The target was an Imm1 family immunity protein from Allokutzneria, or possibly one domain of it. Its binding site combined residues on several strands with the loops around them, offering a mix of charged and hydrophobic side chains.

Target sequence: MTINVAWQTRHTGAWTTTRVEIGDPADIPAMLQRLETEQGLDATAVHLDRPRIAPHDHPDHDLRFGVRRRDGGCVGAIFFADTAGSWVTLGEGPEEGPVYAEMEFPARCEVSLNQLEGALIEFLRTRQRPTTVDWQPIE

The binder was a nanobody (VHH), starting from this sequence: QVQLVETGGGLVQPGGSLRLSCTASGFRLFFLINTWYRQAPGKQRELVAVIDIALDIQNYTDSVRGRFTISRDNTKNMVYLQMNSLKPEDTAVYYCNVFGSGSWGQGTQVTVSS

Structure prediction before any mutation:
């Protein structure tokens, strides 16, 4: 099982895209640390073992995520969409929606770093929307 | 509700250029926006362009390949469709979207006529 992860960073007026292929779940914590350190925008993951939709060969799902440092540790959030719907993690504040490297997520979406790691490891293993976190639907 | 907002359409002569812009309001859906569609009068809506940064894909329907470019600008929270060498057959209402979504914005009218 393999996922491709990508995010973008701004350097001196230009944008750089980082892309990482992950097959080993042990690499997910290091990837998240790198994302947080670089302040990457638009972090996304595509599962390579899910089907592509013809004729433009695009994924049948969308997963976006963020991680940020907060008092005494990191927190994160996940957005997930497929043909059945769209959801974001349900967790703690803020009520105004957290910002992950200038990306705003919905209110009350934040989960612990351990929950974020566990959810992404589950996505890698199962190809499915993770069950180890709670979700709120996005209408 | 998710609201998709397309702008940048207009009337242009054949051979001209336009740049369409797309964003979303509310929850920051601009980072999910990855497609442009168009719909000419009396025709079905068709997928024109797709971008996926994780797969490093930028792909287009054959009739626009080499003339249209999809791109993103995270600084402005915008997704763009740069349209060059426009032809009368490009006349349509253009929509951005998240692939697989059933929700559509108002679109932006592009008219190419001499």
């Amino acid at each position: 099982m393999t996922i491709n992860v990508a995010w973008q960073t701004r350097h001196t007026g230009a944008w750089t895209t980082t892309r990482v292929e992950i097959g080993d779940p042990a690499d997910i914590p290091a990837m998240l640390q790198r994302l947080e350190t670089e302040q990457g925008l638009d972090a996304t993951a595509v599962h390579l073992d899910r089907p592509r939709i013809a004729p433009h060969d695009h994924p049948d799902h969308d997963l976006r995520f963020g991680v940020r440092r907060r008092d005494g540790g990191c927190v994160g959030a996940i957005f997930f969409a497929d043909t059945a719907g769209s959801w974001v993690t349900l967790g703690e504040g803020p009520e105004e929606g957290p910002v992950y490297a200038e990306m705003e997520f919905p209110a009350r979406c934040e989960v612990s770093l351990n929950q974020l790691e566990g959810a992404l490891i589950e996505f890698l293993r199962t190809r499915q929307r993770p069950t180890t976190v709670d979700w709120q639907p996005i209408e | 509700q998710v609201q998709l907002v397309e702008t940048g359409g207009g009337l242009v002569q054949p051979g001209g250029s336009l740049r369409l812009s797309c964003t979303a309001s509310g929850f920051r859906l601009f980072f999910l926006i990855n497609t442009w569609y168009r719909q000419a009068p009396g025709k079905q809506r068709e997928l024109v362009a797709v971008i996926d940064i994780a797969l490093d894909i930028q792909n287009y329907t054959d009739s626009v390949r080499g003339r249209f470019t999809i791109s993103r600008d995270n600084t402005k929270n915008m997704v763009y469709l740069q349209m060059n060498s426009l032809k009368p057959e490009d006349t349509a209402v253009y929509y951005c979207n998240v692939f697989g979504s059933g929700s559509w914005g108002q679109g932006t009218q592009v008219t190419v006529s001499s």

Numbering runs sequentially along each chain, not by an antibody scheme. Every structure and outcome here was a computed prediction, and none was measured in a lab.

Initially, the binder's CDR1 loop lay against target Arg64 and Pro106, CDR2 spanned a surface including target Arg19, Val46 and His56, and CDR3 touched target Ile53 and His58. Each mutant was built on the running best, at first the starting design.

Swapping in R28D gave a much weaker predicted binder. In CDR1, Arg28 had only grazed target Glu102 and Glu104, yet with aspartate the binder could not be placed reliably. Putting a negative charge beside those glutamates probably caused repulsion. The replacement was dropped.

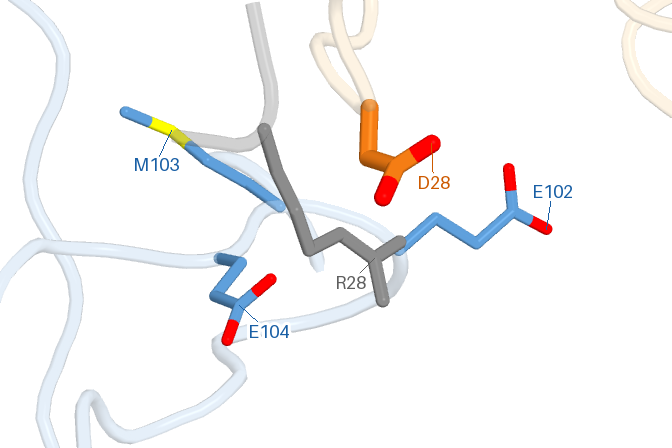
R28D is shown with the old side chain in gray, the new one in orange, and target Glu102, Met103 and Glu104 in blue. In every panel, a dashed line is a polar contact in that particular model; only those that persist from model to model count as bonds in the text.

In the predictions, F27Y+A54Y appeared to compromise binding severely. Phe27 in CDR1 had rested on target Pro106, and Ala54 in CDR2 against target Asn4 and Val46. The mutant had no dependable binding arrangement and was discarded. Tyrosine may have been too large for the alanine's space, but neither replacement was tested alone.

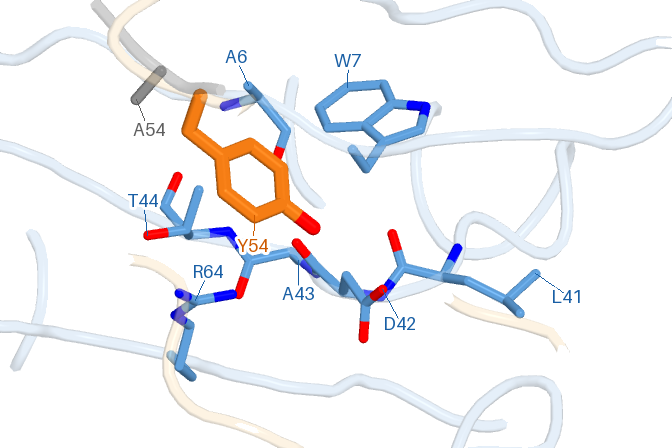
A54Y is overlaid on the earlier design's pose, near target Ala6, Asp42, Thr44 and Arg64.

G100F was flagged for a possible gain in predicted affinity. Gly100 in CDR3 had made no lasting contact, whereas phenylalanine lay against target Ile53, Asp60 to Asp62, and Ala81 to Thr83. Covering this unused surface with a ring probably outweighed the loss of packing between binder Ala54 and target Asn4. This mutant became the running best.

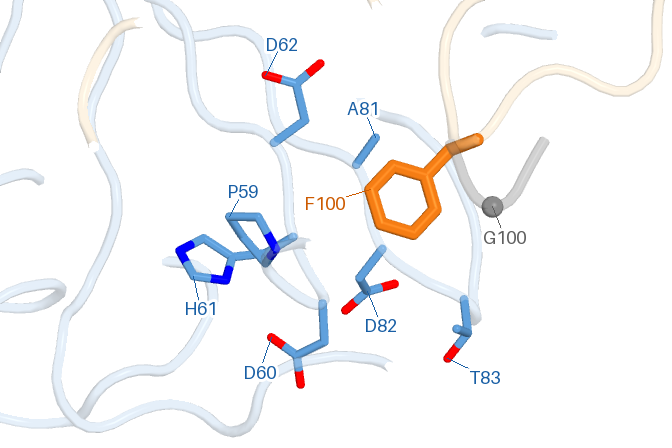
G100F is shown with target Pro59 to Asp62 and Ala81 to Thr83.

With F30L+I53V, the binder was predicted to bind about as well as the running best. In CDR1, Leu30 kept the phenylalanine's contacts with target Phe79 and Phe105, and traded target Pro106 and Ile138 for Glu104 and a backbone hydrogen bond to Arg64. In CDR2, Val53 preserved the backbone hydrogen bond to target Arg19. These conservative replacements seemed tolerated together, but the running best stayed unchanged.

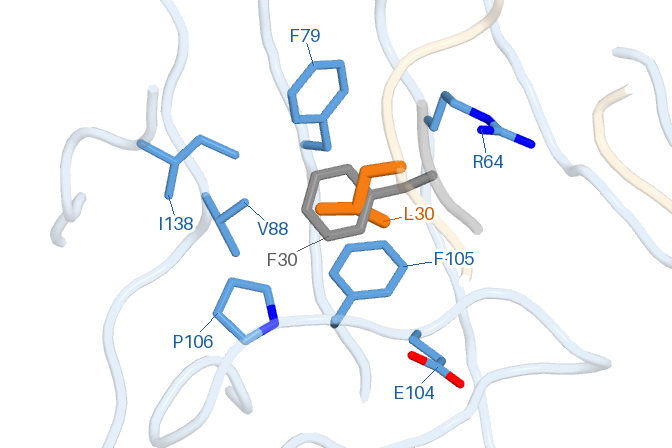
F30L is shown among target Arg64, Phe79, Phe105, Pro106 and Ile138.

As modelled, L32F+F100R appeared to weaken binding. Phe32 in CDR1 touched target Asp42 and Arg64 just as leucine had, but binder Arg100 kept only target Asp60 from the ring's broad footprint. Although that patch is acidic, shape may have mattered more than charge, with L32F's share unknown. Both were dropped.

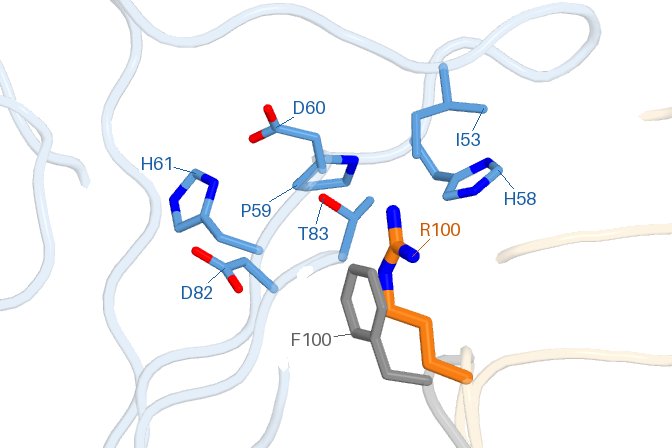
F100R is shown near target Asp60, His61, Asp82 and Thr83.

The computed flag on F31Y+D56N was a possible affinity gain. Tyr31 in CDR1 stayed on target Phe79 but left Ile138. Asn56 in CDR2 exchanged a salt bridge with target Arg19 for a hydrogen bond, and binder Ala54 again packed against target Asn4. These contacts did not clearly explain the improvement. Both replacements were carried forward.

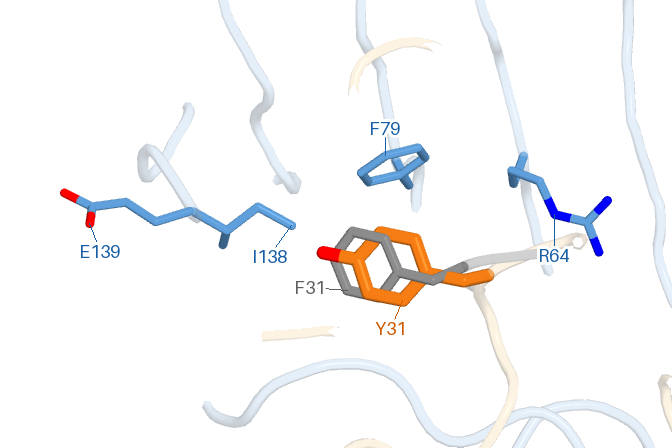
F31Y is shown with target Arg64, Phe79, Ile138 and Glu139.

Introducing N56Y left the binder far weaker in the prediction. Binder Tyr56 still leaned on target Arg19 but lacked the asparagine's hydrogen bond. Binder Asp52 also lost target Pro59, although binder Phe100 picked up target Ile53. A short polar side chain probably suited this part of CDR2 better than a bulky ring, and Asn56 stayed.

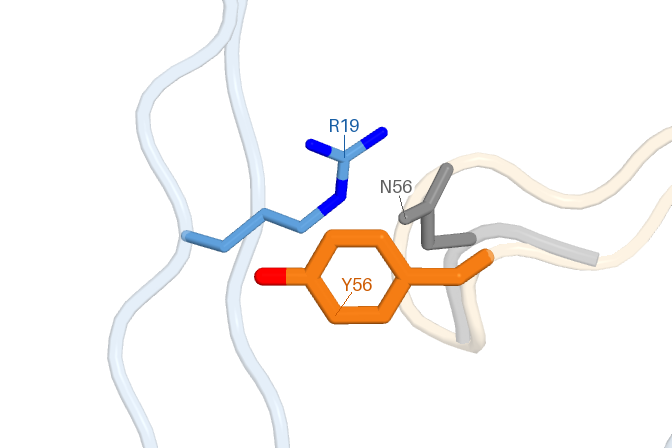
N56Y is shown beside target Arg19.

By the calculation, L55F appeared to damage binding badly. Leu55 in CDR2 had nestled among target Val46, Arg52 and Pro59, and with phenylalanine no trustworthy placement emerged. Both side chains are hydrophobic, so the rigid, wider ring was probably a poor fit. Leucine was retained.

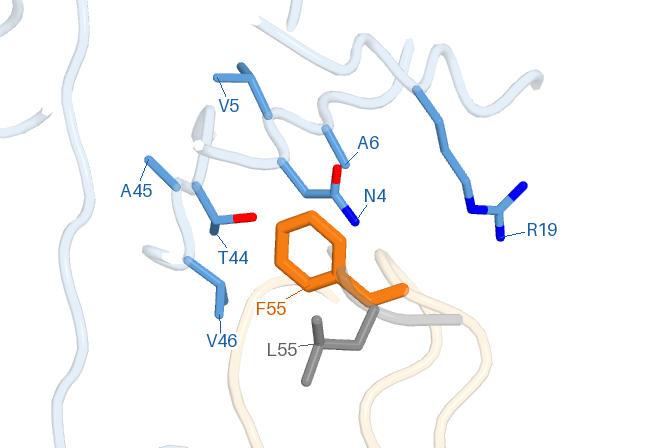
L55F is shown near target Asn4, Arg19, Thr44 and Val46.

R28N drew a flag for a possible loss of predicted affinity. Binder Arg28 had by now formed a backbone-to-backbone hydrogen bond with target Glu104, while asparagine made no stable contact. Binder Phe30 also lost target Pro106, and binder Tyr31 lost target Phe79. Together with R28D, this suggested that a positive charge near the acidic target loop helped seat CDR1. Arg28 stayed.

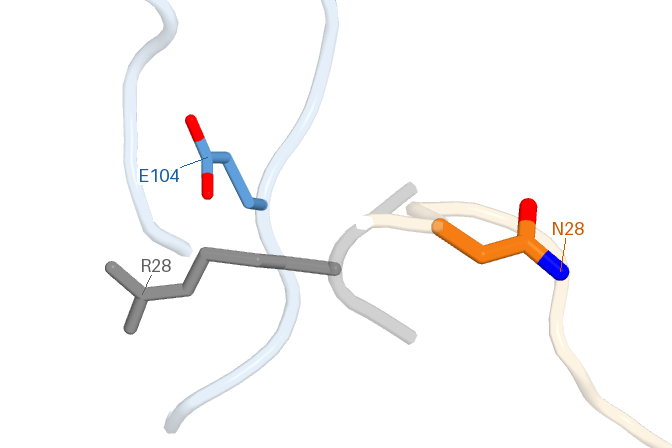
R28N is shown beside target Glu104.

Swapping in N59F+F100V produced a much weaker modelled binder. In CDR2, Phe59 touched target Pro55 and His56 but lost the asparagine's hydrogen bond to the His56 backbone. Binder Val100 reached only target Asp82. The whole binder shifted, pulling its Phe30 off target Phe79 and Phe105. Either the missing bond or the shrunken footprint could have been responsible, and neither replacement was kept.

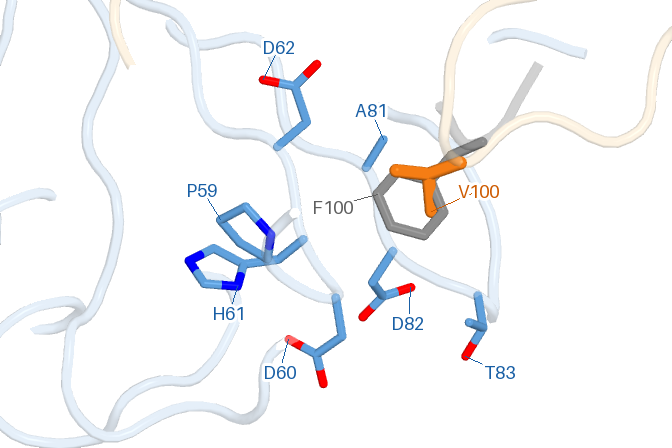
F100V is shown with target Pro59 to Asp62 and Ala81 to Thr83.

In the predictions, F30L+L32S appeared to boost binding. Binder Leu32 had simply rested against target Asp42 and Arg64, whereas serine hydrogen-bonded to target Asp62 and Arg64 and added a backbone bond to Asp62. Binder Leu30 covered less than phenylalanine but held target Phe79, Met103 and Phe105, and binder Tyr31 gained a hydrogen bond to target Ser86. Binder Arg28 and Ile53 lost their backbone bonds to the target.

Because F30L had earlier been part of a neutral pair, the small hydroxyl between charged residues was the likelier source of the gain, though it was never isolated. This mutant became the running best.

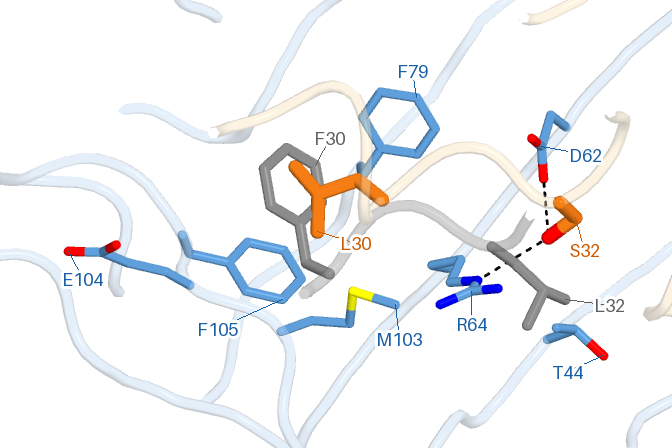
F30L+L32S is shown with target Asp62, Arg64, Phe79, Met103 and Phe105.

S32N+I57T was flagged for a possible large loss of computed affinity. Binder Asn32 kept the backbone bond to target Asp62 but lost serine's side-chain bonds to Asp62 and Arg64. In CDR2, Ile57 had only brushed the target loop around His56, and threonine made no persistent contact. The lost bonds were a plausible cause, though I57T may have contributed. The mutant was discarded.

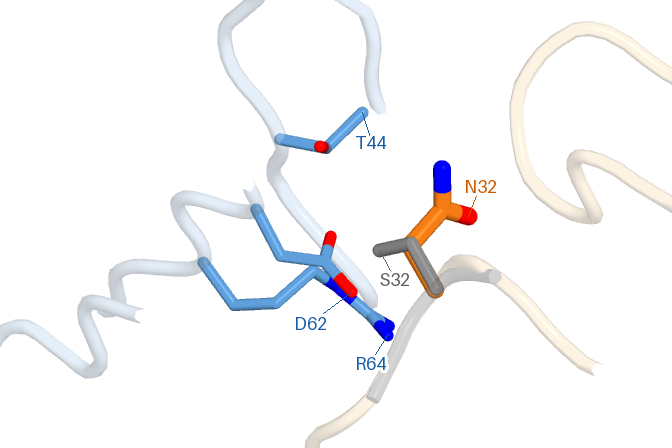
S32N is shown near target Thr44, Asp62 and Arg64.

With V50Y+F99Y, the binder was expected to end up far weaker. Tyr50 in CDR2 kept valine's contacts with target His56 and His58 and added a hydrogen bond to the His56 backbone. Tyr99 in CDR3 held target His58 but exchanged Ile53 for Pro59. Meanwhile, binder Ile33 and Asp52 lost their hold on this target loop, suggesting that the larger side chains crowded it. Both replacements were dropped.

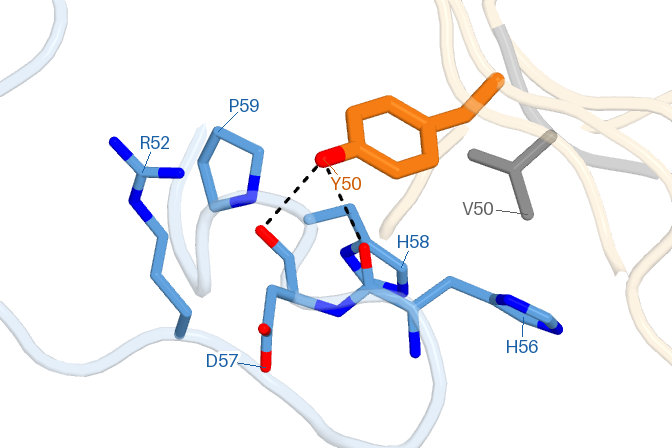
V50Y is shown with target Arg52 and His56 to Pro59.

As computed, L55V appeared to compromise binding heavily. Binder Val55 still touched target Val46 and Pro59 but no longer reached Asn4. Binder Val50 also lost target His58, and binder Asp52 lost target Pro59. Since both a larger and a smaller hydrophobic residue had fared badly, this spot probably favored leucine's particular length and shape. Leu55 stayed.

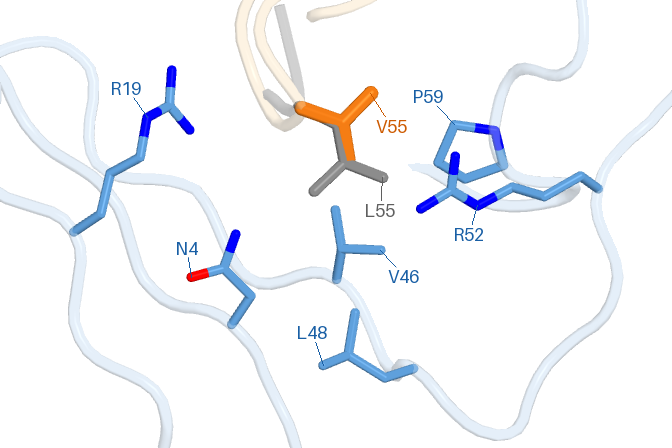
L55V is shown among target Asn4, Val46, Leu48, Arg52 and Pro59.

The flag on L30N+Y31W was a possible steep fall in predicted affinity. Binder Asn30 gave up leucine's hydrophobic contacts and backbone bond, merely skimming target Arg64 and Glu102. Binder Trp31 kept target Phe79 but lost tyrosine's hydrogen bonds to target Ser86 and Glu139. Putting an amide on a hydrophobic patch and removing a bonded hydroxyl could each have hurt. Neither replacement was kept.

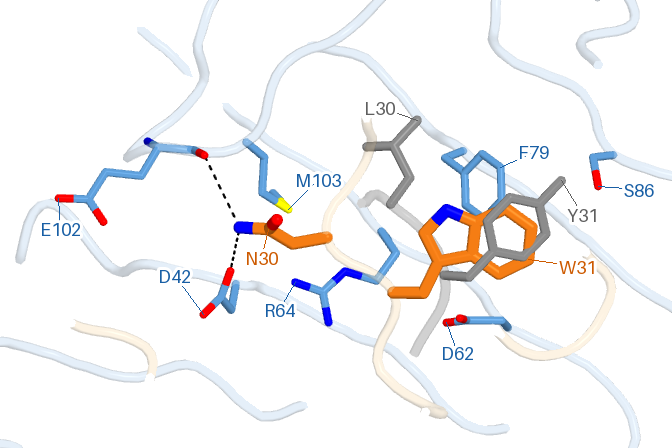
L30N+Y31W is shown with target Arg64, Phe79, Ser86, Glu102 and Met103.

Introducing I33G+V50T gave a much weaker predicted binder. Ile33 in CDR1 and Val50 in CDR2 had both touched target His58, and neither new residue did, although Thr50 hydrogen-bonded to target His56. The binder moved, and its Leu30 left target Phe79 and Phe105. Removing hydrophobic support around the histidine may have unseated the wider interface. The running best was unchanged.

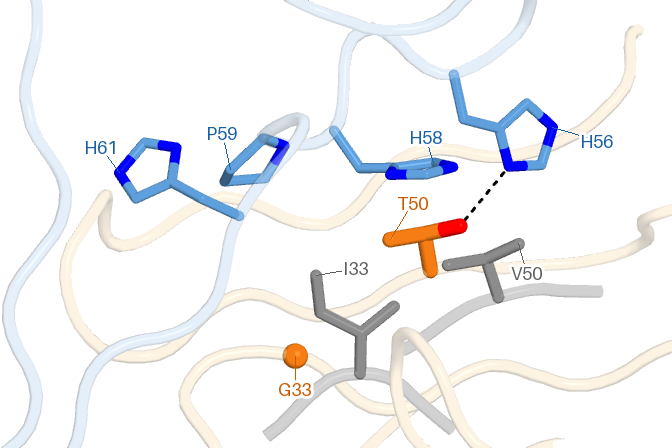
I33G+V50T is shown near target His56, His58, Pro59 and His61.

According to the model, S32N+V50A appeared to reduce binding sharply. This time binder Asn32 bonded to target Asp62 through both backbone and side chain, but again lacked serine's hydrogen bond to target Arg64. Binder Ala50 kept target His58 and lost His56. The missing arginine bond in both Asn32 mutants suggested that it mattered, though each carried another replacement. This pair was dropped.

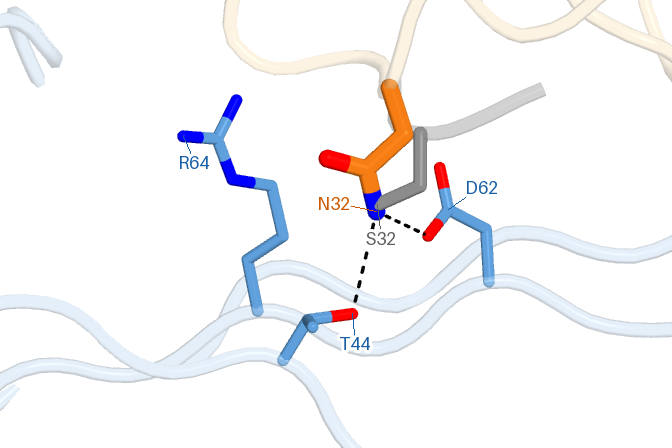
S32N is shown with target Thr44, Asp62 and Arg64.

L30I+N59Y was flagged for a possible loss of modelled affinity. Binder Ile30 retained target Arg64, Phe79 and Phe105 but lost Met103. Binder Tyr59 lay against target Pro55 and His56 without the asparagine's hydrogen bond, while binder Val50 and Asp52 lost target His58 and Pro59, respectively. Either the altered branching or the bulky ring could have loosened the fit, and neither was kept.

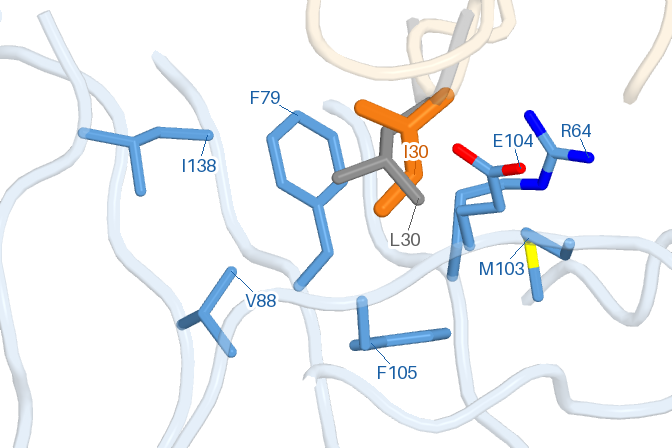
L30I is shown among target Arg64, Phe79, Met103 and Phe105.

The overall best design carried F30L+F31Y+L32S+D56N+G100F. It was predicted to bind far better than the starting design, with a confidently modelled interface.

Its sequence was: QVQLVETGGGLVQPGGSLRLSCTASGFRLLYSINTWYRQAPGKQRELVAVIDIALNIQNYTDSVRGRFTISRDNTKNMVYLQMNSLKPEDTAVYYCNVFFSGSWGQGTQVTVSS

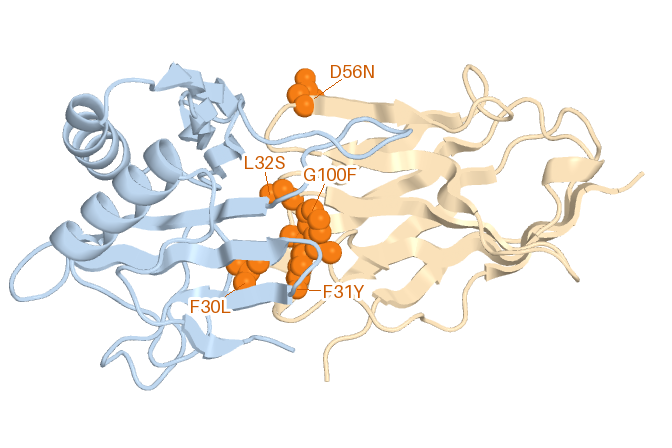
The whole final complex is shown with the target in pale blue, the binder in pale orange, and side chains that differ from the start as orange spheres.

Against this target, the predictions favored a CDR1 that matched hydrophobic and polar patches side by side. Binder position 30 suited leucine or phenylalanine against target Phe79, Met103 and Phe105. Binder Tyr31 supplied a ring for target Phe79 and a hydroxyl for Ser86 and Glu139, while the binder's small Ser32 bridged target Asp62 and Arg64. In CDR3, phenylalanine at position 100 covered the target surface around His61 and Asp82, the only gain traced to a single replacement.

Elsewhere, the predictions favored keeping binder Leu55 against target Val46 and Pro59, and the hydrophobic binder residues Ile33, Val50 and Phe99 around target His58. They also favored binder Asn59 bonding to the backbone of target His56, a short polar residue at binder position 56, and binder Arg28 near the target's glutamates.

The clearest things to avoid in the binder were losing the positive charge at 28, resizing Leu55 and placing tyrosine at 56. Paired replacements also cautioned against rings at 54 or 59, asparagine at 30 or 32, resizing Val50 and giving up the ring at 100. A new hydrogen bond did not rescue predicted binding in mutants that lost the packing around target His58.